User: The target is fibroblast growth factor 1.

Target sequence: MAEGDITTFNAITESFSLPIGNYKKPKLLYCNNGGYFLRILPEGVVDGTRDRNDLYITLKLSALSQGEVHIKTTETGCYLAMDSSGQLYGTLTPNEECLFLETLEENHYNTYKSKKYADMNWFVGIKKNGASKKGSRTHYGQKAILFLPLPASPD

Starting minibinder sequence: GPLTPAERAELERLLRDFLRERGVPVSDDMDTAELSDALEDYLVARALGLPPGVDTEELADQLPPATTIRIKRDFNREYRRLEAAARAQ

The two are predicted to dock like this:
């Protein structure tokens, strides 16, 4: 018998919010630190921009299991990933570095922690200047790691 | 588990005290996230031999990897200690 009916079912029915990360519609991920939308550029550079009309900030968050998500841009299909040095990058070929643990924090913000490097406590983050923050410089409690999922567009 | 509002307020007070004792200017209206950023700045500034209270975000990119690992360890140690104190009152 599959264990999924116990774990997945109980987590969904007992959750205060919908923390599974599988949003039906695309989202923007708004970073608390400087008001940037998370962006995955076609060449694989990850940063933040304040331009709400940017093509590469519309993201699909897909749960592979409760709280474990892929994050990809709808424009190119490029997945957010974090490498062994803690650097964020984008890739068209999903791999184990593309898995993030989504946690609902206070005030409706989420954090996204690398699953592969979870013991390191490396989070997705954007610096005050809009560049990606290396995971080794991220810390629980910081503004740089807080992201609010927002509707991408009425269009 | 999550901090209660009272525990969060106490953590913020302890963070402010810790930073002020070390020469970092902090205000009473800074929240936990702002105080956590200030703690990282303090640790980076100390590692670089800079005065406390400077914004080190760009300079932190120049740290050797071993120094970055040490700073993350020190941050986690101090933050966890203050958080535990806040829960205990």
């Amino acid at each position: 018998m599959a264990e999924g009916d116990i774990t997945t079912f109980n987590a969904i029915t007992e959750s205060f919010s919908l923390p599974i990360g599988n949003y039906k519609k695309p989202k923007l991920l708004y970073c608390n630190n400087g008001g940037y939308f998370l962006r995955i550029l076609p060449e694989g550079v990850v940063d933040g921009t304040r331009d709400r009309n940017d093509l590469y900030i519309t993201l699909k968050l897909s749960a592979l299991s409760q709280g474990e998500v892929h994050i990809k841009t709808t424009e190119t299909g490029c997945y957010l990933a974090m490498d062994s040095s803690g650097q964020l990058y984008g890739t068209l070929t999903p791999n184990e570095e593309c898995l993030f643990l989504e946690t609902l924090e206070e005030n409706h913000y989420n954090t996204y922690k690398s699953k592969k490097y979870a013991d390191m406590n490396w989070f997705v983050g954007i610096k005050k200047n809009g560049a990606s923050k290396k995971g080794s410089r991220t810390h629980y409690g910081q503004k740089a790691i807080l992201f609010l999922p927002l509707p991408a567009s009425p269009d | 588990g999550p901090l209660t509002p009272a525990e969060r307020a106490e953590l913020e007070r302890l963070l402010r005290d810790f930073l002020r004792e070390r020469g970092v200017p902090v205000s009473d209206d800074m929240d936990t996230a702002e105080l956590s950023d200030a703690l990282e700045d303090y640790l980076v500034a100390r590692a670089l031999g800079l005065p406390p209270g400077v914004d080190t975000e760009e300079l932190a990119d120049q740290l050797p990897p071993a120094t970055t690992i040490r700073i993350k360890r020190d941050f986690n140690r101090e933050y966890r200690r203050l958080e535990a104190a806040a829960r205990a009152q």

Reply: Every structure and effect described here comes from a computed assessment of the interface, not from measurement.

User: What does Thr32→Ser + Phe75→Tyr do to the binder?

Reply: The pair is predicted to improve binding, and this mutant becomes the current lead. Position 32, in helix 2, only grazes target Gly141 with either residue. In helix 4, Tyr75 rests against target His139 as phenylalanine does, and adds a hydrogen bond to the backbone of Tyr140. Elsewhere, the binder gains contacts with target Arg137 and Gly141 and loses those with Lys128. The new hydroxyl is a plausible cause, though this mutant alone cannot separate the substitutions.

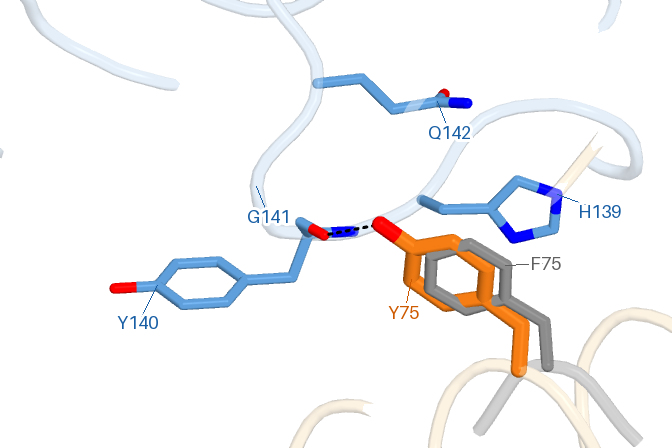
Phe75→Tyr, with the old side chain in gray, the new one in orange, and target residues including His139 and Tyr140 in blue. Each close-up shows one of several predicted models, with close polar atoms joined by dashes; the text follows the consensus of the predictions, so the two can differ.

User: What about Arg8→Tyr in helix 1?

Reply: It is predicted to be harmless but brings no gain, so the current lead stays. The salt bridge to target Glu106 disappears, and tyrosine finds no lasting partner. Binder Glu34 also loses its bridge to target Lys143, which suggests that neither charge pair is essential.

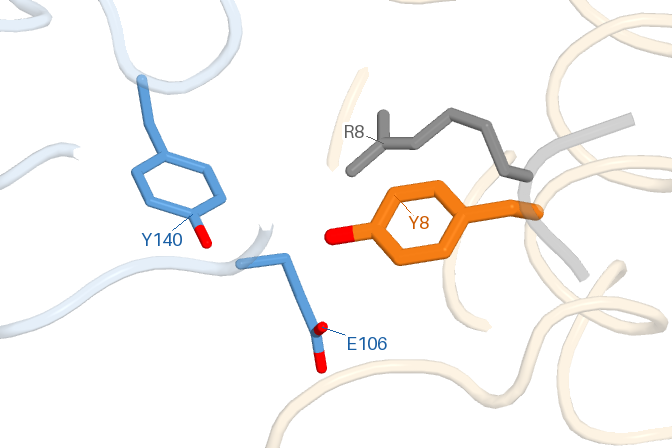
Arg8→Tyr, shown with target Glu106 and Tyr140.

User: And Glu34→Gln in helix 2?

Reply: This substitution is predicted to be tolerated, with essentially no change, and is not kept. Glutamate lies against target Lys143 and pairs with its charge, whereas neutral glutamine makes no persistent contact. Again, that bridge looks dispensable.

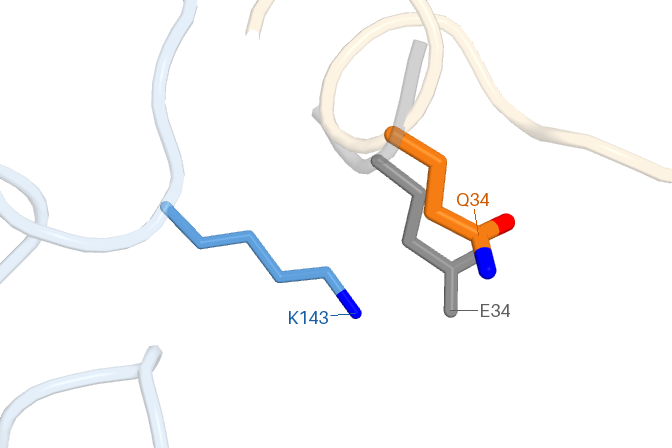
Glu34→Gln, shown with target Lys143.

User: What happens with the reversal Tyr75→Phe?

Reply: It is predicted to impair binding severely. Phenylalanine lacks the hydroxyl that can bond to the backbone of target Tyr140, and the mutant cannot be placed reliably on the target. Since Ser32 is still present, this isolates tyrosine as important to the current lead.

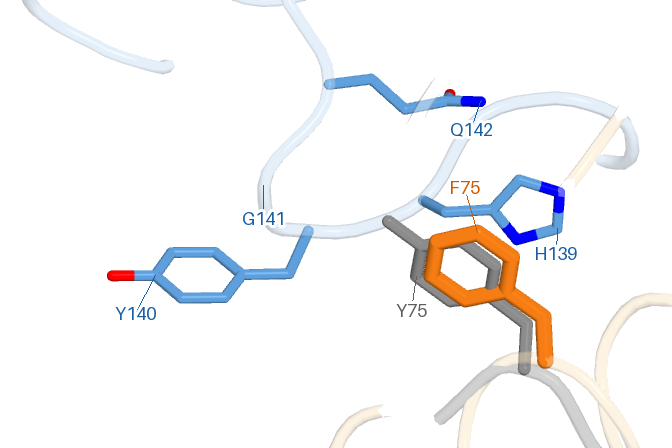
Tyr75→Phe, shown with target His139 through Gln142.

User: How does Ser36→Leu in helix 2 fare?

Reply: Leucine here is predicted to be very damaging. Ser36 sits against target Gly141 and Gln142 and hydrogen bonds to the glycine's backbone. The mutant has no trustworthy bound arrangement to inspect, but a bulky, nonpolar side chain probably fits poorly so close to the target's main chain.

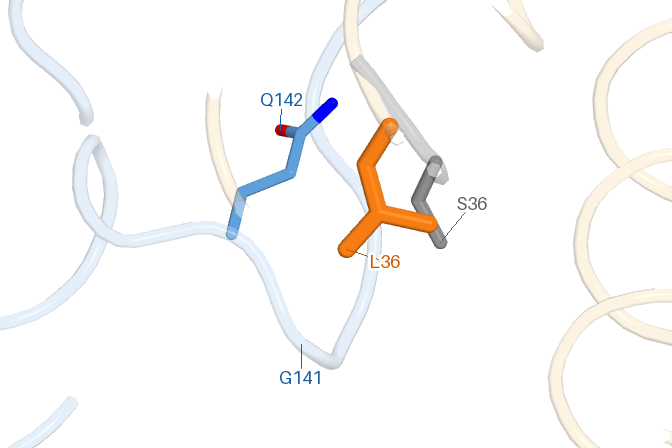
Ser36→Leu, shown with target Gly141 and Gln142.

User: What does Lys72→Arg do in helix 4?

Reply: It is predicted to be very harmful, despite keeping the charge. Lysine hydrogen bonds to the backbones of target Asn121 and Thr138 and lies against Asn121 and His139. Arginine keeps those bonds and adds others to the backbones of target Met120 and Ser136, but stops packing against Asn121. The contacts do not readily explain so large a loss.

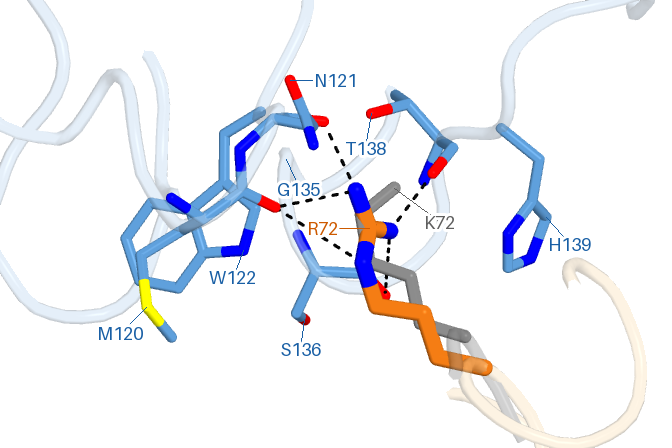
Lys72→Arg, with target residues including Met120, Asn121, Ser136 and Thr138.

User: And Glu40→Asp in helix 2?

Reply: This is predicted to be highly advantageous, and the mutant becomes the current lead. Aspartate keeps the salt bridge to target Arg137, the hydrogen bonds to His139 and Gln142, and the packing against His139, while giving up the bridge to Lys133. Binder Asp55 and Glu57 regain their hold on target Lys128, although binder Ser36 loses its hydrogen bond and Asp61 its bridge to target Arg137. The shorter acid may let the binder settle more comfortably across this basic surface.

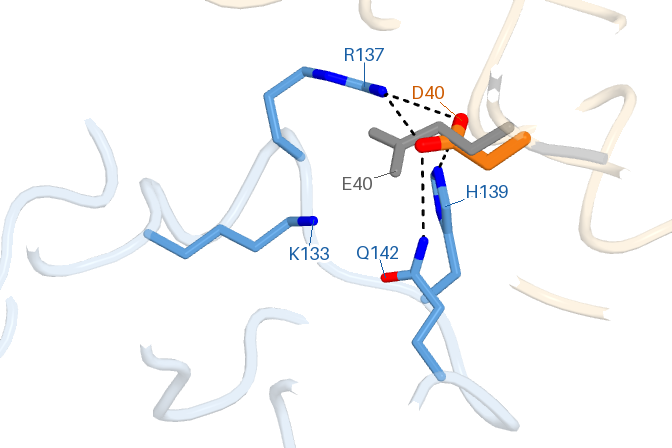
Glu40→Asp, shown with target Lys133, Arg137, His139 and Gln142.

User: With Asp40 in place, what does Tyr75→Phe do?

Reply: Once more, it is predicted to impair binding greatly. The ring still meets target His139, but the bond to the Tyr140 backbone is gone. Binder Ser36 also leaves target Gly141, and binder Asp40 loses its bond to target Gln142. The hydroxyl may therefore help hold neighbouring contacts in register.

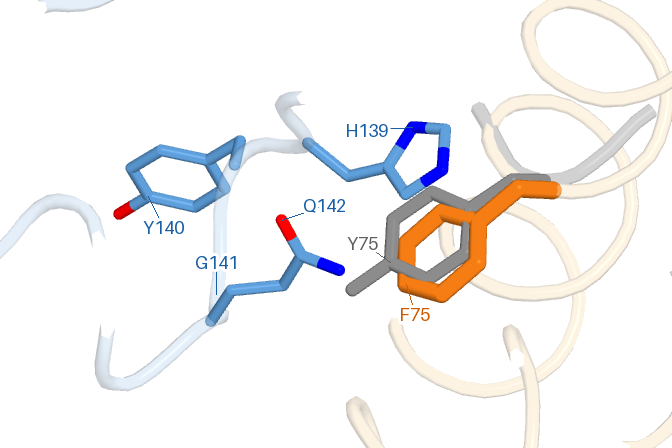
Tyr75→Phe, shown with target His139, Tyr140, Gly141 and Gln142.

User: What about Thr68→Asn + Tyr75→Thr, both in helix 4?

Reply: Together they are predicted to be very damaging. Thr68 rests on target Ser136, while asparagine only brushes Ser136 and Arg137. Thr75 touches target His139 without bonding to Tyr140, presumably because its hydroxyl cannot reach as far. Binder Asp40 also loses its bond to target Gln142. Either substitution could contribute.

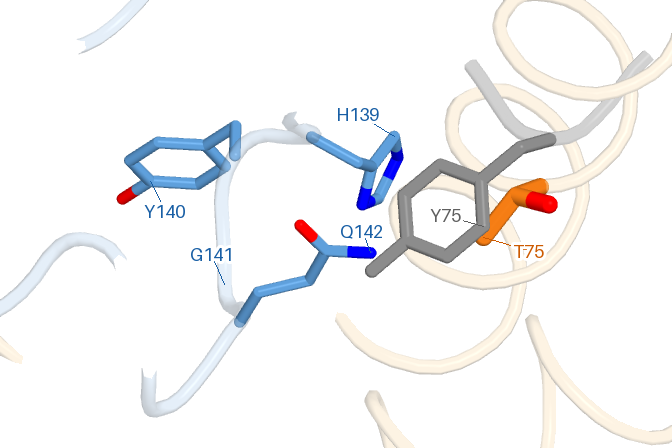
Tyr75→Thr, shown with target His139 through Gln142.

User: How does Asp37→Lys + Glu57→Trp turn out?

Reply: This mutant is predicted to be very harmful. Position 37, in helix 2, loses only a glancing contact with target Gln142 and Lys143. The binder's loop residue Glu57 does more: it lies along target Lys127 and Lys128, bonds to the Lys128 backbone and pairs with Lys133. Tryptophan merely leans on target Asn33 and Lys128, and the binder shifts, shedding further polar contacts. Removing acids beside a basic surface is a likely problem, but the two effects cannot be separated.

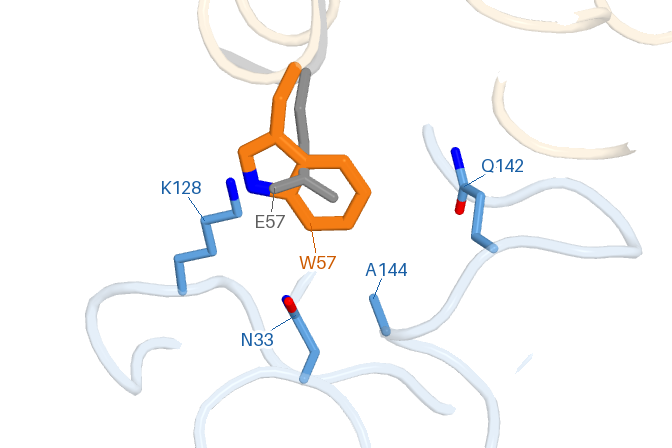
Glu57→Trp, with target residues including Asn33 and Lys128 and the old binder overlaid on the new pose.

User: And Asp55→Tyr + Glu58→Ser?

Reply: The combination is predicted to impair binding sharply. In the loop, Asp55 forms a salt bridge with target Lys128, which tyrosine hardly reaches. In helix 3, Glu58 pairs with target Lys127 and hydrogen bonds to Asn129, while serine has no stable partner. Binder Glu57 also stops packing against target Lys128. These acids seem to matter as a group, though their individual shares are unknown.

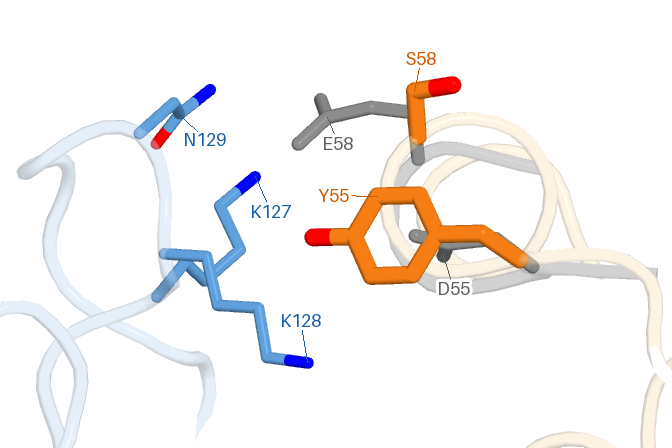
Asp55→Tyr + Glu58→Ser, shown with target Lys127, Lys128 and Asn129.

User: What does Glu57→Tyr do by itself?

Reply: It is predicted to be highly damaging, and no dependable bound structure emerges. Tyrosine cannot replace glutamate's salt bridge to target Lys133. This single substitution supports the idea that a site surrounded by target lysines suits an acid better than an aromatic ring.

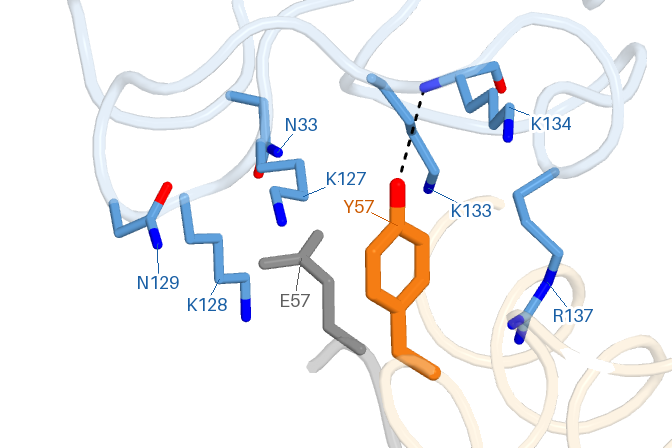
Glu57→Tyr, with target residues including Lys127, Lys128 and Lys133.

User: What about Asp40→Leu?

Reply: Leucine is predicted to be very harmful here. It lies against target Arg137 and His139, but cannot make aspartate's salt bridge to Arg137 or its hydrogen bonds to His139 and Gln142. Filling the space is apparently not enough at this polar site.

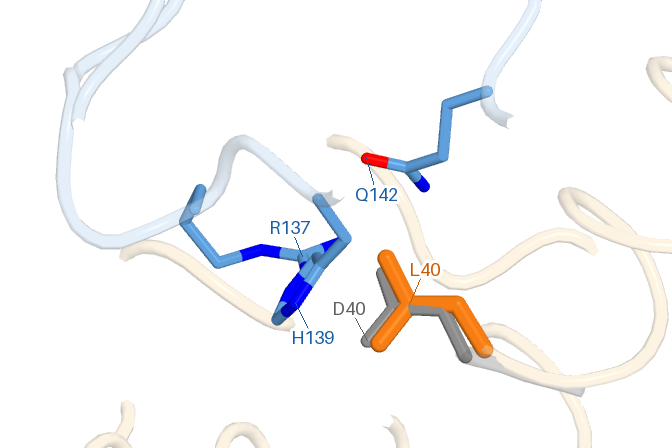
Asp40→Leu, shown with target Arg137, His139 and Gln142.

User: How does Lys72→His fare?

Reply: It is predicted to impair binding strongly. Histidine retains lysine's partners, adds a bond to the backbone of target Met120 and touches Ser136. Binder Thr68 gains contact with target Arg137, while binder Asp40 loses its bond to target Gln142. As with arginine, the contacts give no clear explanation. Lysine's flexible chain and compact charged tip may simply fit these backbone oxygens better than either flat group.

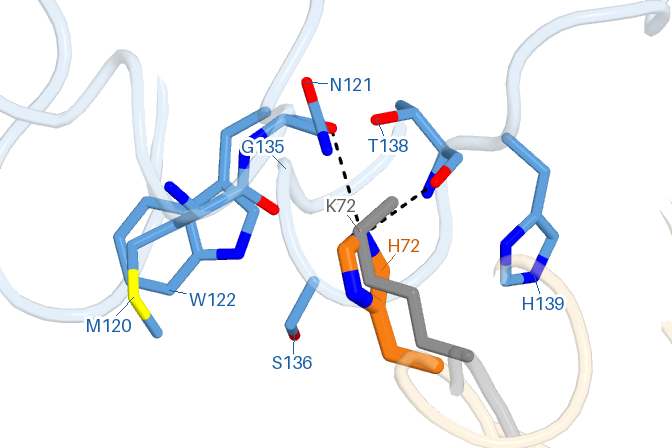
Lys72→His, with target residues including Met120, Asn121, Thr138 and His139.

User: And Asp40→Leu + Tyr75→Ser?

Reply: The pair is predicted to be very damaging, leaving the binder's placement uncertain. It removes both the acid facing target Arg137 and the side chain spanning target His139 and Tyr140. Leu40 alone is already strongly unfavorable, so serine's share cannot be judged.

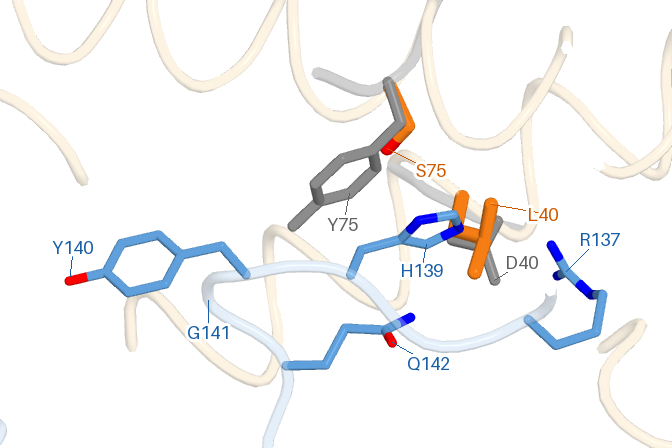
Asp40→Leu + Tyr75→Ser, with target Arg137, His139 and Tyr140 and the mutant overlaid on the earlier design's pose.

User: What does Ser36→Glu do?

Reply: This substitution is predicted to be very harmful. Serine sits against target Gly141, whereas glutamate meets Gln142 and bonds to the Lys143 backbone. The binder moves, forming new salt bridges to target Lys128, Lys133 and Arg137, but its Arg8, Ala33 and Asp40 lose contacts with target Glu106, Lys143 and Gln142, respectively. Taken with leucine, this suggests that position 36 needs to be small.

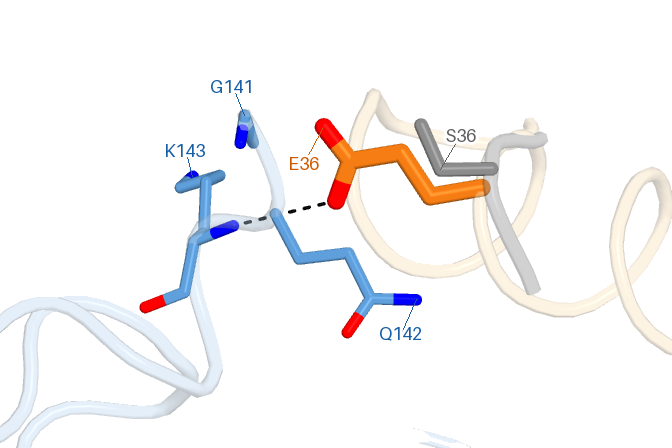
Ser36→Glu, with target Gly141, Gln142 and Lys143 and the old binder overlaid on the new pose.

User: What about Glu34→Asp?

Reply: It is predicted to be harmless, with no real benefit, so the current lead stays. Glu34 only skims target Lys143 in this design, and aspartate forms a salt bridge with it. Gaining that bridge seems to matter as little as losing it.

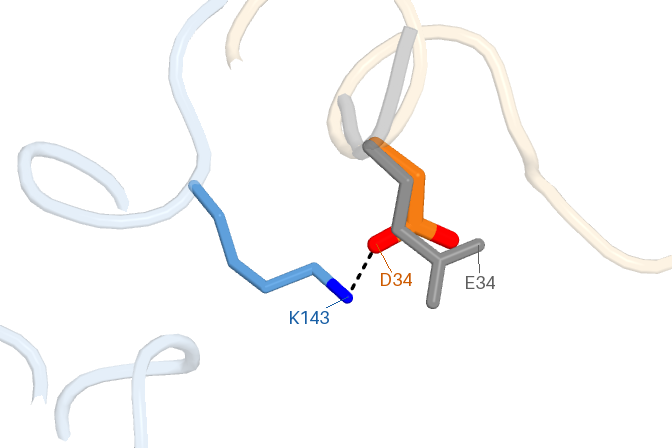
Glu34→Asp, shown with target Lys143.

User: And Tyr75→Leu?

Reply: Leucine is predicted to impair binding greatly. It still touches target His139 but offers no hydrogen bond to Tyr140. Binder Ser36 parts from target Gly141, and binder Asp40 from target His139. Hydrophobic contact alone again appears insufficient here.

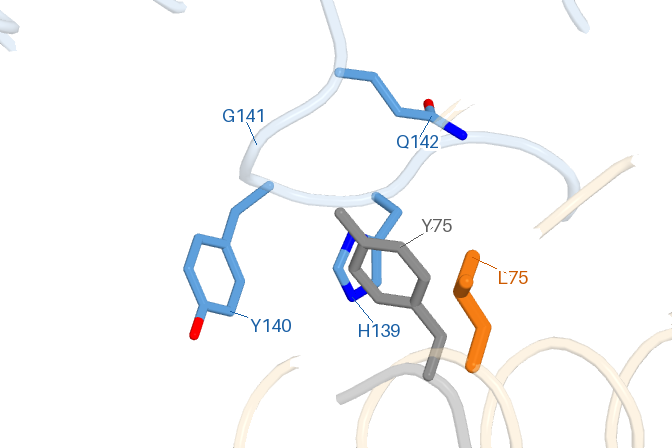
Tyr75→Leu, shown with target His139 through Gln142.

User: Which design is best overall?

Reply: It is the current lead, carrying Thr32→Ser + Glu40→Asp + Phe75→Tyr. It is predicted to bind far better than the starting design, and its interface is modelled with confidence.

Final sequence: GPLTPAERAELERLLRDFLRERGVPVSDDMDSAELSDALDDYLVARALGLPPGVDTEELADQLPPATTIRIKRDYNREYRRLEAAARAQ

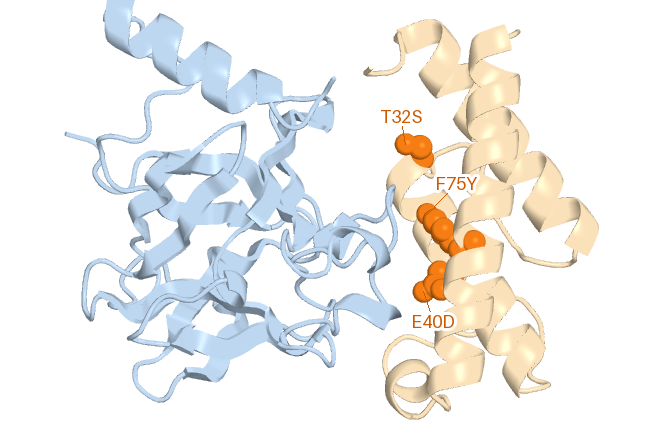
The whole final complex, with the target in pale blue, the binder in pale orange and the side chains that differ from the start as orange spheres.

User: What does this target want from a binder?

Reply: The predictions favor precisely sized polar side chains along the target's Arg137 to Gln142 stretch. On the binder, that means tyrosine at 75, to rest on target His139 and reach the Tyr140 backbone, and aspartate at 40, to engage target Arg137, His139 and Gln142. They also favor lysine at 72, facing the backbones of target Asn121 and Thr138, and a small residue such as serine at 36, beside target Gly141. The binder's acidic patch of Asp55, Glu57, Glu58 and Asp61 complements target Lys127, Lys128 and Lys133, while binder positions 8 and 34 accept the substitutions tried.

The predictions disfavor enlarging residue 36, swapping the central acids for hydrophobic or aromatic residues, and replacing Tyr75 or Lys72 even with close relatives. Extra hydrogen bonds or salt bridges do not by themselves mean better predicted binding.